A lone tryptophan sat among the strands of the target, chorismate lyase from a Nitrososphaerales archaeon. It belonged to a hydrophobic patch, beyond which the site ran along an exposed strand and across a helix rich in charged side chains.

The target sequence was: MDEMLEAIDNIEKRIGFNLSNVQKILLTTDGSVTRILEVLTKKPVVIETKVKTIIKADEDLAKALKIESGEDVNFRVVHLKNPDDRALVFARSWTPMKGLSNSIKRDLTSVDIPIGKILIKHKIETRREIMSIDAINADDEMVKAFDVKLGDLMLSRYYNIIHEARILIRINEVFPTSTTNFLHLM

The starting design, a minibinder of 69 residues, was: DPVYRMTWREYRRMTRVYSRLVRRAVREGLSLRALRRALLRAAGRHPGARYVARYFVELFAFRLARRRR

Backbone model:
């Protein structure tokens, strides 16, 4: 039994209280966070794209993605939210462009399609591999996304979407811990 | 839509600069127009940096609204 159980224990010791069952599930699921949140809120969850750009990987990013420095990476910042409401999830994703078909590249750069739908559209079978979970403090972007205070406690995870033993996408998802929005789902 | 390009290091550096400018603008009570000008000046002529700056303009408008009484 694995590093996830130890990571949860370490988070709880550091923050001084236990995570809820929903918070543990969101941090550790290898399933669709969007679907889970739709069931919990009984409302559709949509994506609002805030940033979509091609970046060149520096050494650190290249190591994380197992690619070469200088390779093109599609970078997105998105909010997952119920319509006309505040974000439920703040997410960043990094998708290496090399080796992708032209139709996938077009979907990533030309339209605002959720990455999960792109994978389904192109019939790409994948596995999610959770790399880390942590408690972090809200930065300015998270303040805007969640309507919280700078420094407020957030939950964060990083995971990779694996296809044919390669990292197809690296994802960071951040969840608020505030009673204003998130704890009402409990 | 144009495809904006930058390095990952540039992106991280610019977002840090923009965050500091937003925090300063809130602290000093700058107008949205003044902040937009400061952000675009920091972005210079780099199209990707200017694209990201618009995201931080949205952040300032939101935080200014929270300060109203």
């Amino acid at each position: 039994m694995d590093e996830m159980l130890e990571a949860i224990d370490n988070i709880e010791k550091r923050i001084g209280f236990n995570l809820s069952n929903v918070q543990k599930i969101l941090l550790t699921t290898d399933g669709s966070v969007t679907r889970i949140l739709e069931v919990l809120t009984k409302k559709p969850v949509v994506i609002e794209t805030k940033v979509k750009t091609i970046i060149k990987a520096d050494e650190d990013l290249a190591k994380a993605l197992k690619i070469e420095s200088g390779e093109d990476v599609n970078f997105r910042v998105v909010h997952l939210k119920n319509p006309d409401d505040r974000a439920l999830v703040f997410a960043r994703s990094w998708t290496p462009m090399k080796g992708l078909s032209n139709s996938i590249k077009r979907d990533l750069t030309s339209v605002d399609i959720p990455i999960g739908k792109i994978l389904i559209k192109h019939k790409i079978e994948t596995r999610r591999e959770i790399m880390s979970i942590d408690a972090i403090n809200a930065d300015d972007e998270m303040v805007k996304a969640f309507d919280v205070k700078l420094g407020d406690l957030m939950l964060s995870r990083y995971y990779n979407i694996i296809h044919e033993a390669r990292i197809l996408i690296r994802i960071n998802e951040v969840f608020p811990t505030s009673t204003t929005n998130f704890l009402h789902l409990m | 839509d144009p495809v904006y390009r930058m390095t990952w290091r540039e992106y991280r550096r610019m977002t840090r600069v923009y965050s500091r400018l937003v925090r300063r603008a809130v602290r000093e009570g700058l107008s949205l127009r003044a902040l937009r000008r400061a952000l675009l000046r920091a972005a210079g002529r780099h199209p990707g940096a200017r694209y990201v700056a618009r995201y931080f303009v949205e952040l300032f408008a939101f935080r200014l609204a929270r300060r109203r009484r």

All structures here were modelled, and each verdict on binding came from computation rather than measurement. In the starting model, the binder's opening loop lay along the target strand, its first helix covered the hydrophobic patch, and its third helix faced the charged region. Each step made substitutions in the best binder so far, which we will call the parent sequence.

## Step 1: Tyr4His + Met6Glu

With Tyr4His + Met6Glu, predicted affinity fell sharply. These loop residues had made backbone hydrogen bonds to the target strand, Tyr4 with Thr53 and Ile54, and Met6 with Ile54 and Lys56. The variant could not be placed reliably. Histidine and glutamate offer the same backbone groups, so the old bonds alone did not explain the loss.

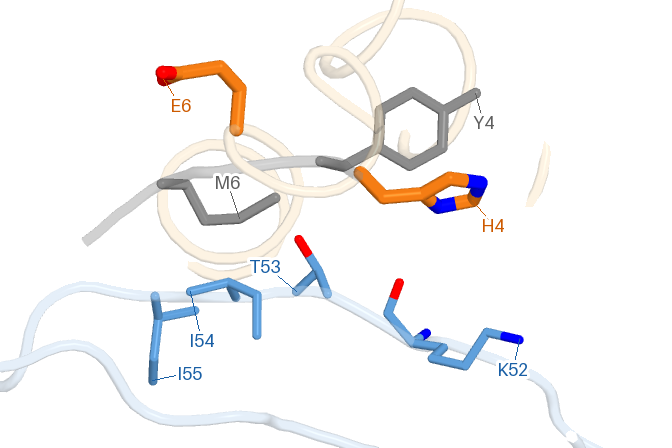
Tyr4His + Met6Glu, with old side chains in gray, new ones in orange, and target Lys52, Thr53, Ile54 and Ile55 in blue. These views use one predicted model apiece and draw its polar contacts as dashes; the text goes by what most predictions agree on, which may be fewer bonds.

## Step 2: Tyr51Trp

Tyr51Trp, in the third helix, ranked far lower. The tyrosine had rested on target Val51 and hydrogen-bonded to the backbone of target Lys52. No dependable complex emerged with tryptophan, whose larger ring perhaps could neither fit there nor reproduce that bond.

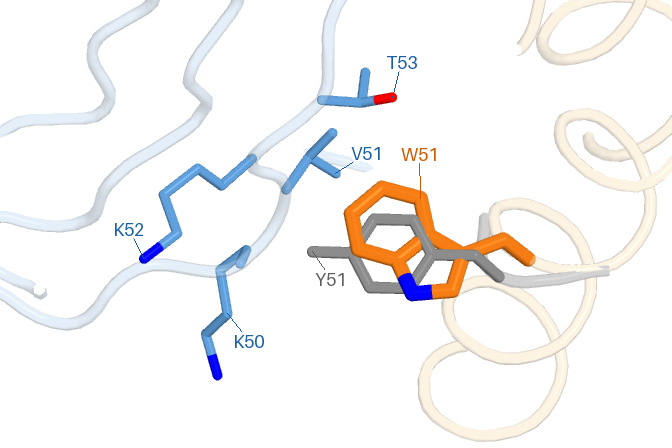
Tyr51Trp beside target Val51 and Lys52.

## Step 3: Arg5Tyr + Phe62Arg

Arg5Tyr + Phe62Arg brought a large predicted loss and left the binder's position uncertain. In the loop, Arg5 had formed a salt bridge with target Asp72, while Phe62 in the third helix had lain against target Lys144 and Asp147. Either the lost charge or the lost ring could have been responsible.

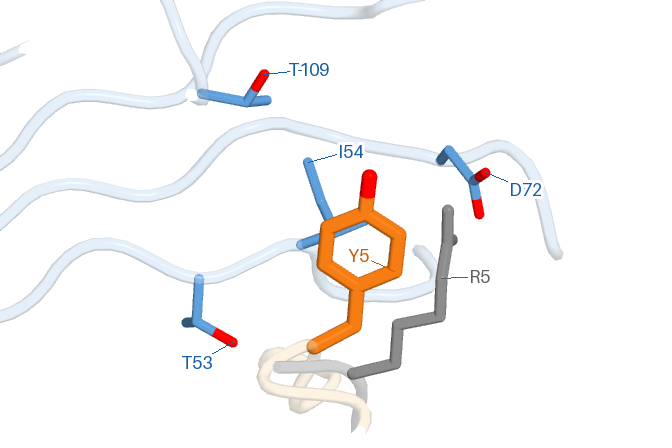
Arg5Tyr, overlaid on the parent's pose, near target Ile54 and Asp72.

## Step 4: Arg54Tyr + Arg66Glu

The third-helix pair Arg54Tyr + Arg66Glu made a much poorer predicted binder. Arg54 had hydrogen-bonded to the target backbone at Lys50. Arg66 had done so at Val148 and also paired with target Asp147. A glutamate might have repelled that aspartate, but there was no trustworthy model to show it.

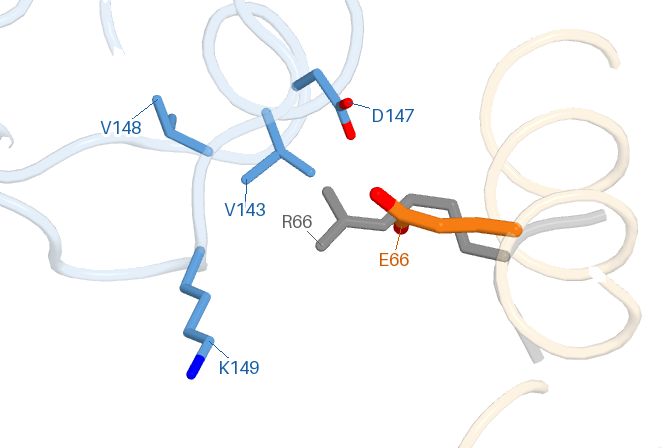
Arg66Glu with target Asp147 and Val148.

## Step 5: Trp8Glu + Leu59Asp

After Trp8Glu + Leu59Asp, predicted affinity was far lower, with no clear binding mode. The first helix's Trp8 had nestled among target Ile55, Asp58, Leu61, Phe75 and Trp94, the tryptophan we began with. The third helix's Leu59 had touched target Asp140 and Lys144. Both substitutions replaced nonpolar bulk with an acid near another acid, a plausible source of trouble.

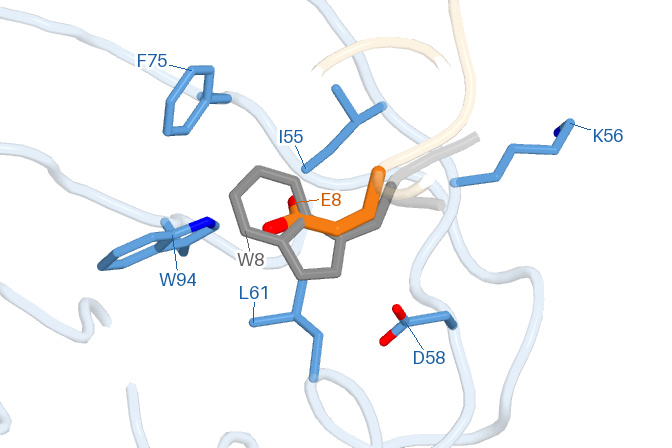
Trp8Glu among target Ile55, Leu61, Phe75 and Trp94.

## Step 6: Tyr11Asn + Ser19Asn

Tyr11Asn + Ser19Asn, both in the first helix, ranked much lower and gave no convincing complex. Tyr11 had leaned on target Phe75, whereas Ser19 had only grazed target Asp140. Loss of the aromatic contact seemed the likelier cause, though neither substitution was tested alone.

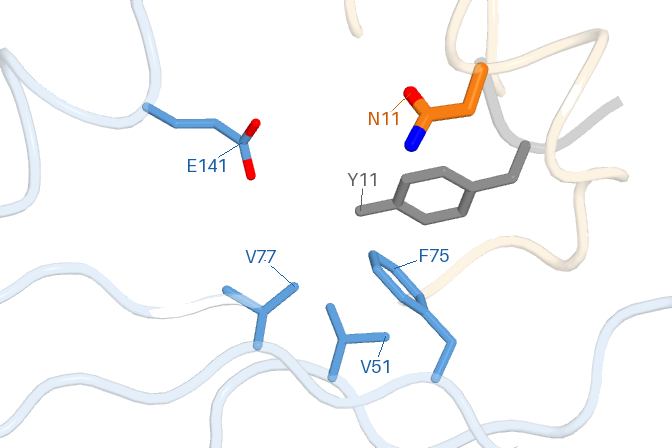
Tyr11Asn near target Phe75 and Val77.

## Step 7: Tyr55Phe

Tyr55Phe caused a steep fall in predicted affinity. This third-helix tyrosine had sat against target Lys50, Val51 and Glu141, hydrogen-bonding to the glutamate. Phenylalanine lacks only the hydroxyl, yet the binder could no longer be positioned with confidence, which suggested that the bond mattered greatly.

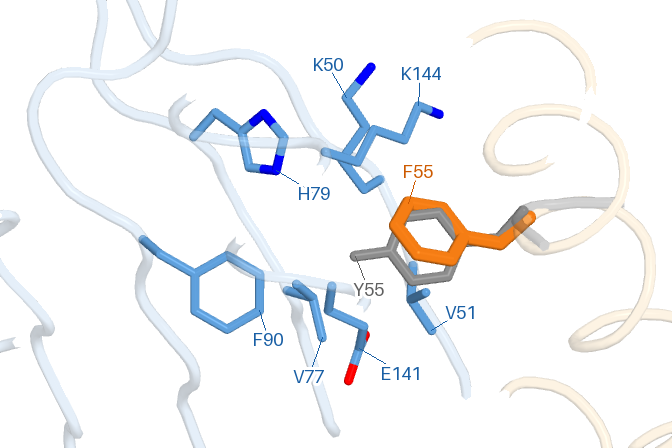
Tyr55Phe amid target Lys50, Val51 and Glu141.

## Step 8: Glu58Asp + Phe62Met

For Glu58Asp + Phe62Met, the predicted loss was large. From the third helix, Glu58 had formed salt bridges with target Lys50 and Lys144. The shorter aspartate may have fallen out of reach, or flexible methionine may have replaced the binder's Phe62 ring poorly. The model was too uncertain to tell.

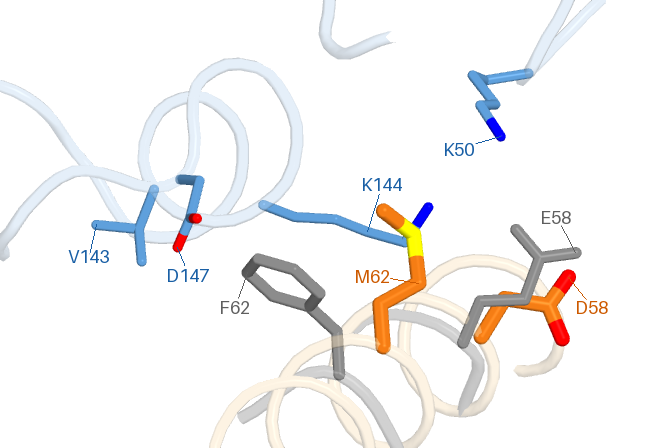
Glu58Asp + Phe62Met, overlaid on the parent's pose, with target Lys50, Lys144 and Asp147.

## Step 9: Met6Glu + Arg12Phe

Met6Glu + Arg12Phe ranked far below the parent sequence, without a reliable placement. Phenylalanine could not keep the salt bridge from the first helix's Arg12 to target Asp58. Met6Glu had also featured in step 1, but its own share remained unknown.

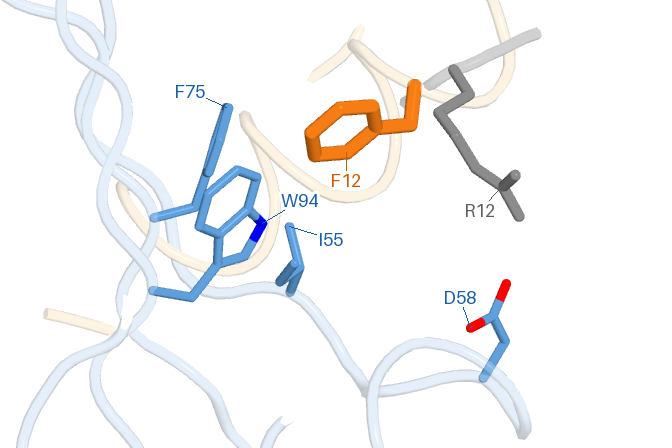
Arg12Phe, overlaid on the parent's pose, near target Asp58 and Trp94.

## Step 10: Tyr11Ile + Arg54Tyr

With Tyr11Ile + Arg54Tyr, predicted affinity was much lower and the complex unresolved. The pair removed the ring that had met target Phe75 and the arginine that had reached the backbone of target Lys50. Both binder positions had figured in earlier losses, always alongside another substitution.

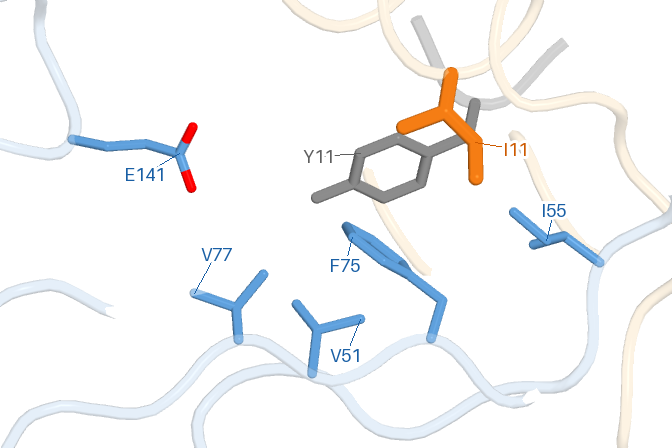
Tyr11Ile beside target Ile55, Phe75 and Val77.

## Step 11: Val3Ile

Val3Ile left predicted affinity essentially unchanged. The slightly larger loop residue still touched target Ile54 and now reached target Thr109 too. That extra contact brought no evident benefit, and valine stayed.

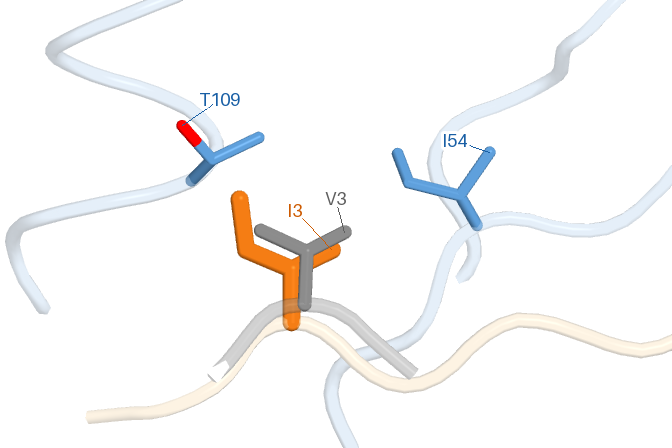
Val3Ile with target Ile54 and Thr109.

## Step 12: Leu59Tyr

Leu59Tyr was a poorer predicted binder. The tyrosine kept contact with target Lys144 but exchanged target Asp140 for Val143, and the binder's Arg63 lost its salt bridge to that aspartate. The bulky ring may have disturbed how the helices met.

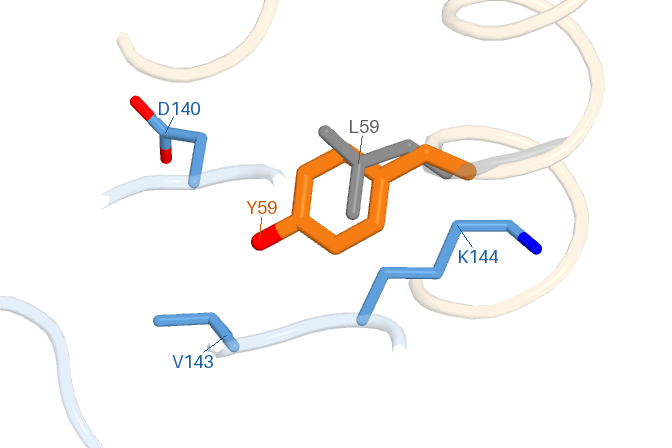
Leu59Tyr against target Asp140, Val143 and Lys144.

## Step 13: Tyr51His

Tyr51His ranked lower, so the starting design remained the parent sequence. Histidine preserved the hydrogen bond to the backbone of target Lys52 but no longer rested on target Val51. The bond alone apparently did not replace everything tyrosine had supplied.

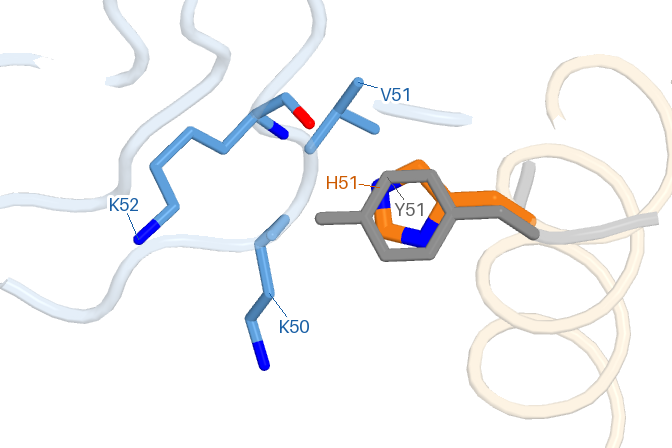
Tyr51His near target Lys50, Val51 and Lys52.

## Step 14: Ala25Gly

Ala25Gly produced a large predicted gain and entered the parent sequence. Neither residue at this first-helix position made lasting contact with the target, so contacts did not explain the result. Glycine usually destabilizes helices, but its flexibility might have let this one settle differently.

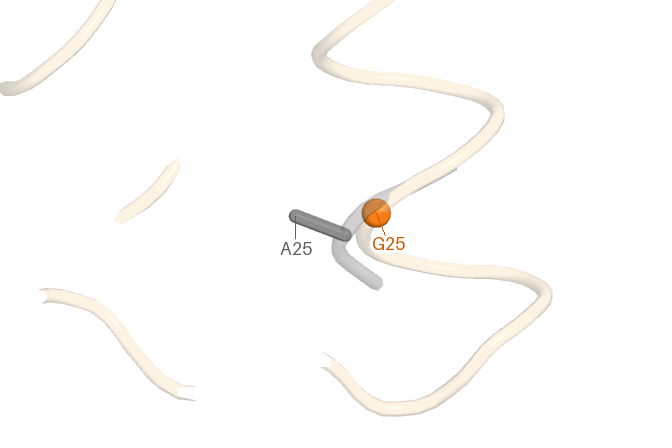
Ala25Gly, with no target residue near enough to be drawn.

## Step 15: Met6Gln + Phe62Arg

When Met6Gln + Phe62Arg was added to the new parent sequence, predicted affinity fell heavily and no credible complex was found. Met6 had bonded to the target strand through its backbone, while Phe62 had covered target Val143, Lys144 and Asp147. The echo of step 3 cast suspicion on Phe62Arg without isolating it.

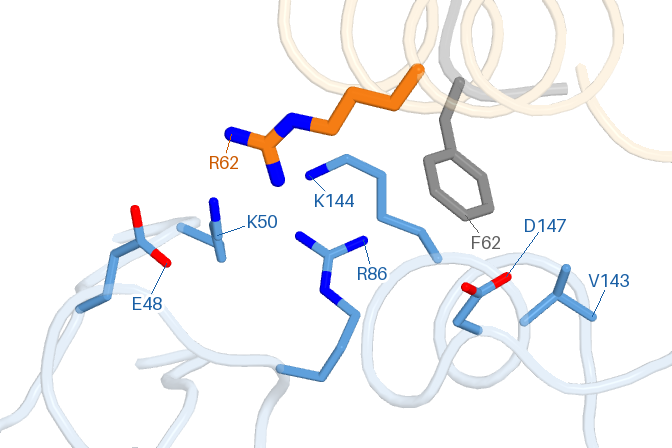
Phe62Arg, overlaid on the parent's pose, with target Arg86, Val143, Lys144 and Asp147.

## Step 16: Gly48Ala + Leu59Ile

With Gly48Ala + Leu59Ile, predicted affinity rose, and both third-helix substitutions were carried forward. Ala48 brushed target Thr53, where glycine had made no persistent contact, and Ile59 kept leucine's contacts with target Asp140, Glu141 and Lys144.

Elsewhere, the binder's Arg5 settled against target Lys56 and Asp72, and its Arg9 gained a backbone hydrogen bond to target Asp58. Target Ile54 lost its contact with binder Val3 and its backbone bonds to binder Tyr4 and Met6. Alanine may have steadied the helix, or isoleucine adjusted the fit, but the credit belonged to the pair.

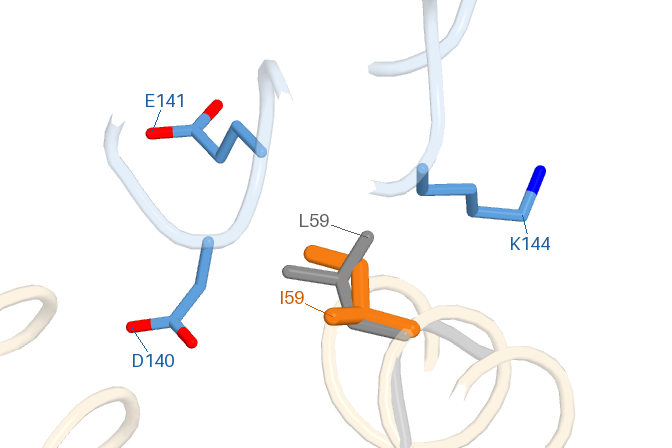
Leu59Ile against target Asp140, Glu141 and Lys144.

## Step 17: Met14Ala + Tyr51His

Met14Ala + Tyr51His ranked about level with the parent sequence and was not kept. Position 14, in the first helix, had no regular target contact before or after. This time His51 retained both the contact with target Val51 and the bond to target Lys52, which might explain the contrast with step 13. Either the altered parent sequence or Met14Ala could have allowed that.

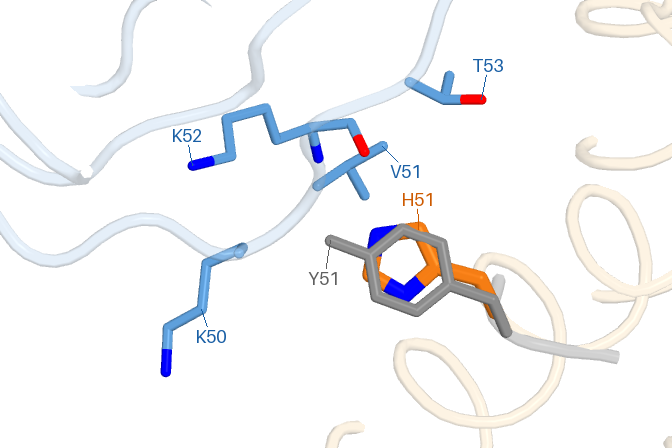
Tyr51His beside target Val51, Lys52 and Thr53.

## Step 18: Tyr51Gln + Phe62Arg

Tyr51Gln + Phe62Arg was a far poorer predicted binder. Gln51 kept tyrosine's contacts. Arg62 gained a salt bridge to target Asp147, but left target Val143 and approached the like charge of target Arg86.

New contacts joined binder Val52, Tyr55 and Glu58 to target Val51, His79 and Lys144, respectively, while binder Arg23 and Tyr55 no longer pressed against target Asp140 and Val51. Repulsion and poorer packing around Arg62 offered a plausible explanation, though glutamine could not be cleared.

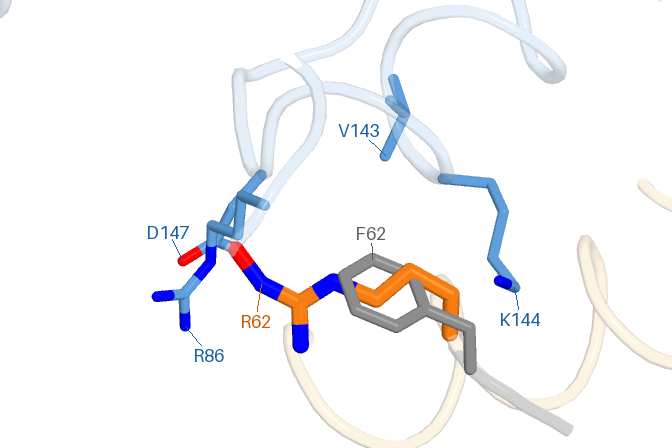
Phe62Arg among target Arg86, Val143, Lys144 and Asp147.

## What the predictions favored

The best design was that of step 16, which carried Ala25Gly + Gly48Ala + Leu59Ile and ranked far higher than the start, with a confidently modelled interface.

Its sequence was: DPVYRMTWREYRRMTRVYSRLVRRGVREGLSLRALRRALLRAAGRHPAARYVARYFVEIFAFRLARRRR

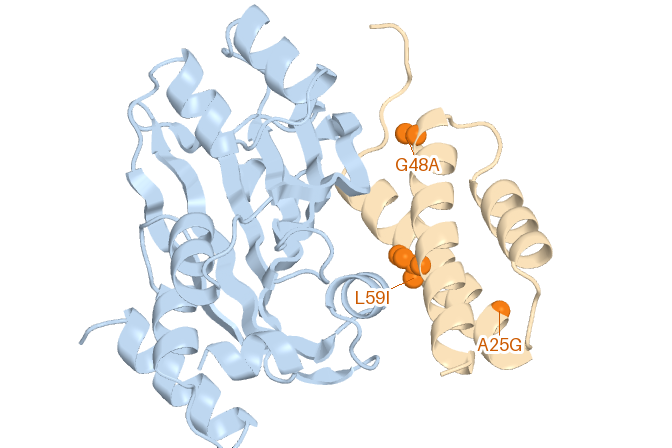
The whole final complex, with the target pale blue, the binder pale orange, and Ala25Gly + Gly48Ala + Leu59Ile marked by orange spheres.

So what did this target want? Around its hydrophobic patch, the predictions favored aromatic side chains, with binder Trp8 against target Trp94 and its neighbors, and binder Tyr11 on target Phe75. Beside target Val51, they favored rings that could also hydrogen-bond, the binder's Tyr51 and Tyr55. Against the target helix, they favored a compact aliphatic residue at binder position 59 and phenylalanine at 62.

Around this core, binder Arg5, Arg9 and Arg12 paired with target Asp72, Asp60 and Asp58, respectively. Binder Arg23 and Arg63 met target Asp140, binder Arg66 and Arg69 met target Asp147, and binder Glu58 met target Lys50.

Single substitutions argued against removing the hydroxyl at binder position 55, or placing tryptophan at 51 or tyrosine at 59, while histidine at 51 depended on context. Paired substitutions argued, less directly, against arginine at 62, acids at 6, 8 or 59, and giving up the ring at 11 or the interface arginines. The predicted gains came from keeping the aromatic and charged contacts while making small changes, with glycine at 25, away from the target, and alanine at 48 together with isoleucine at 59.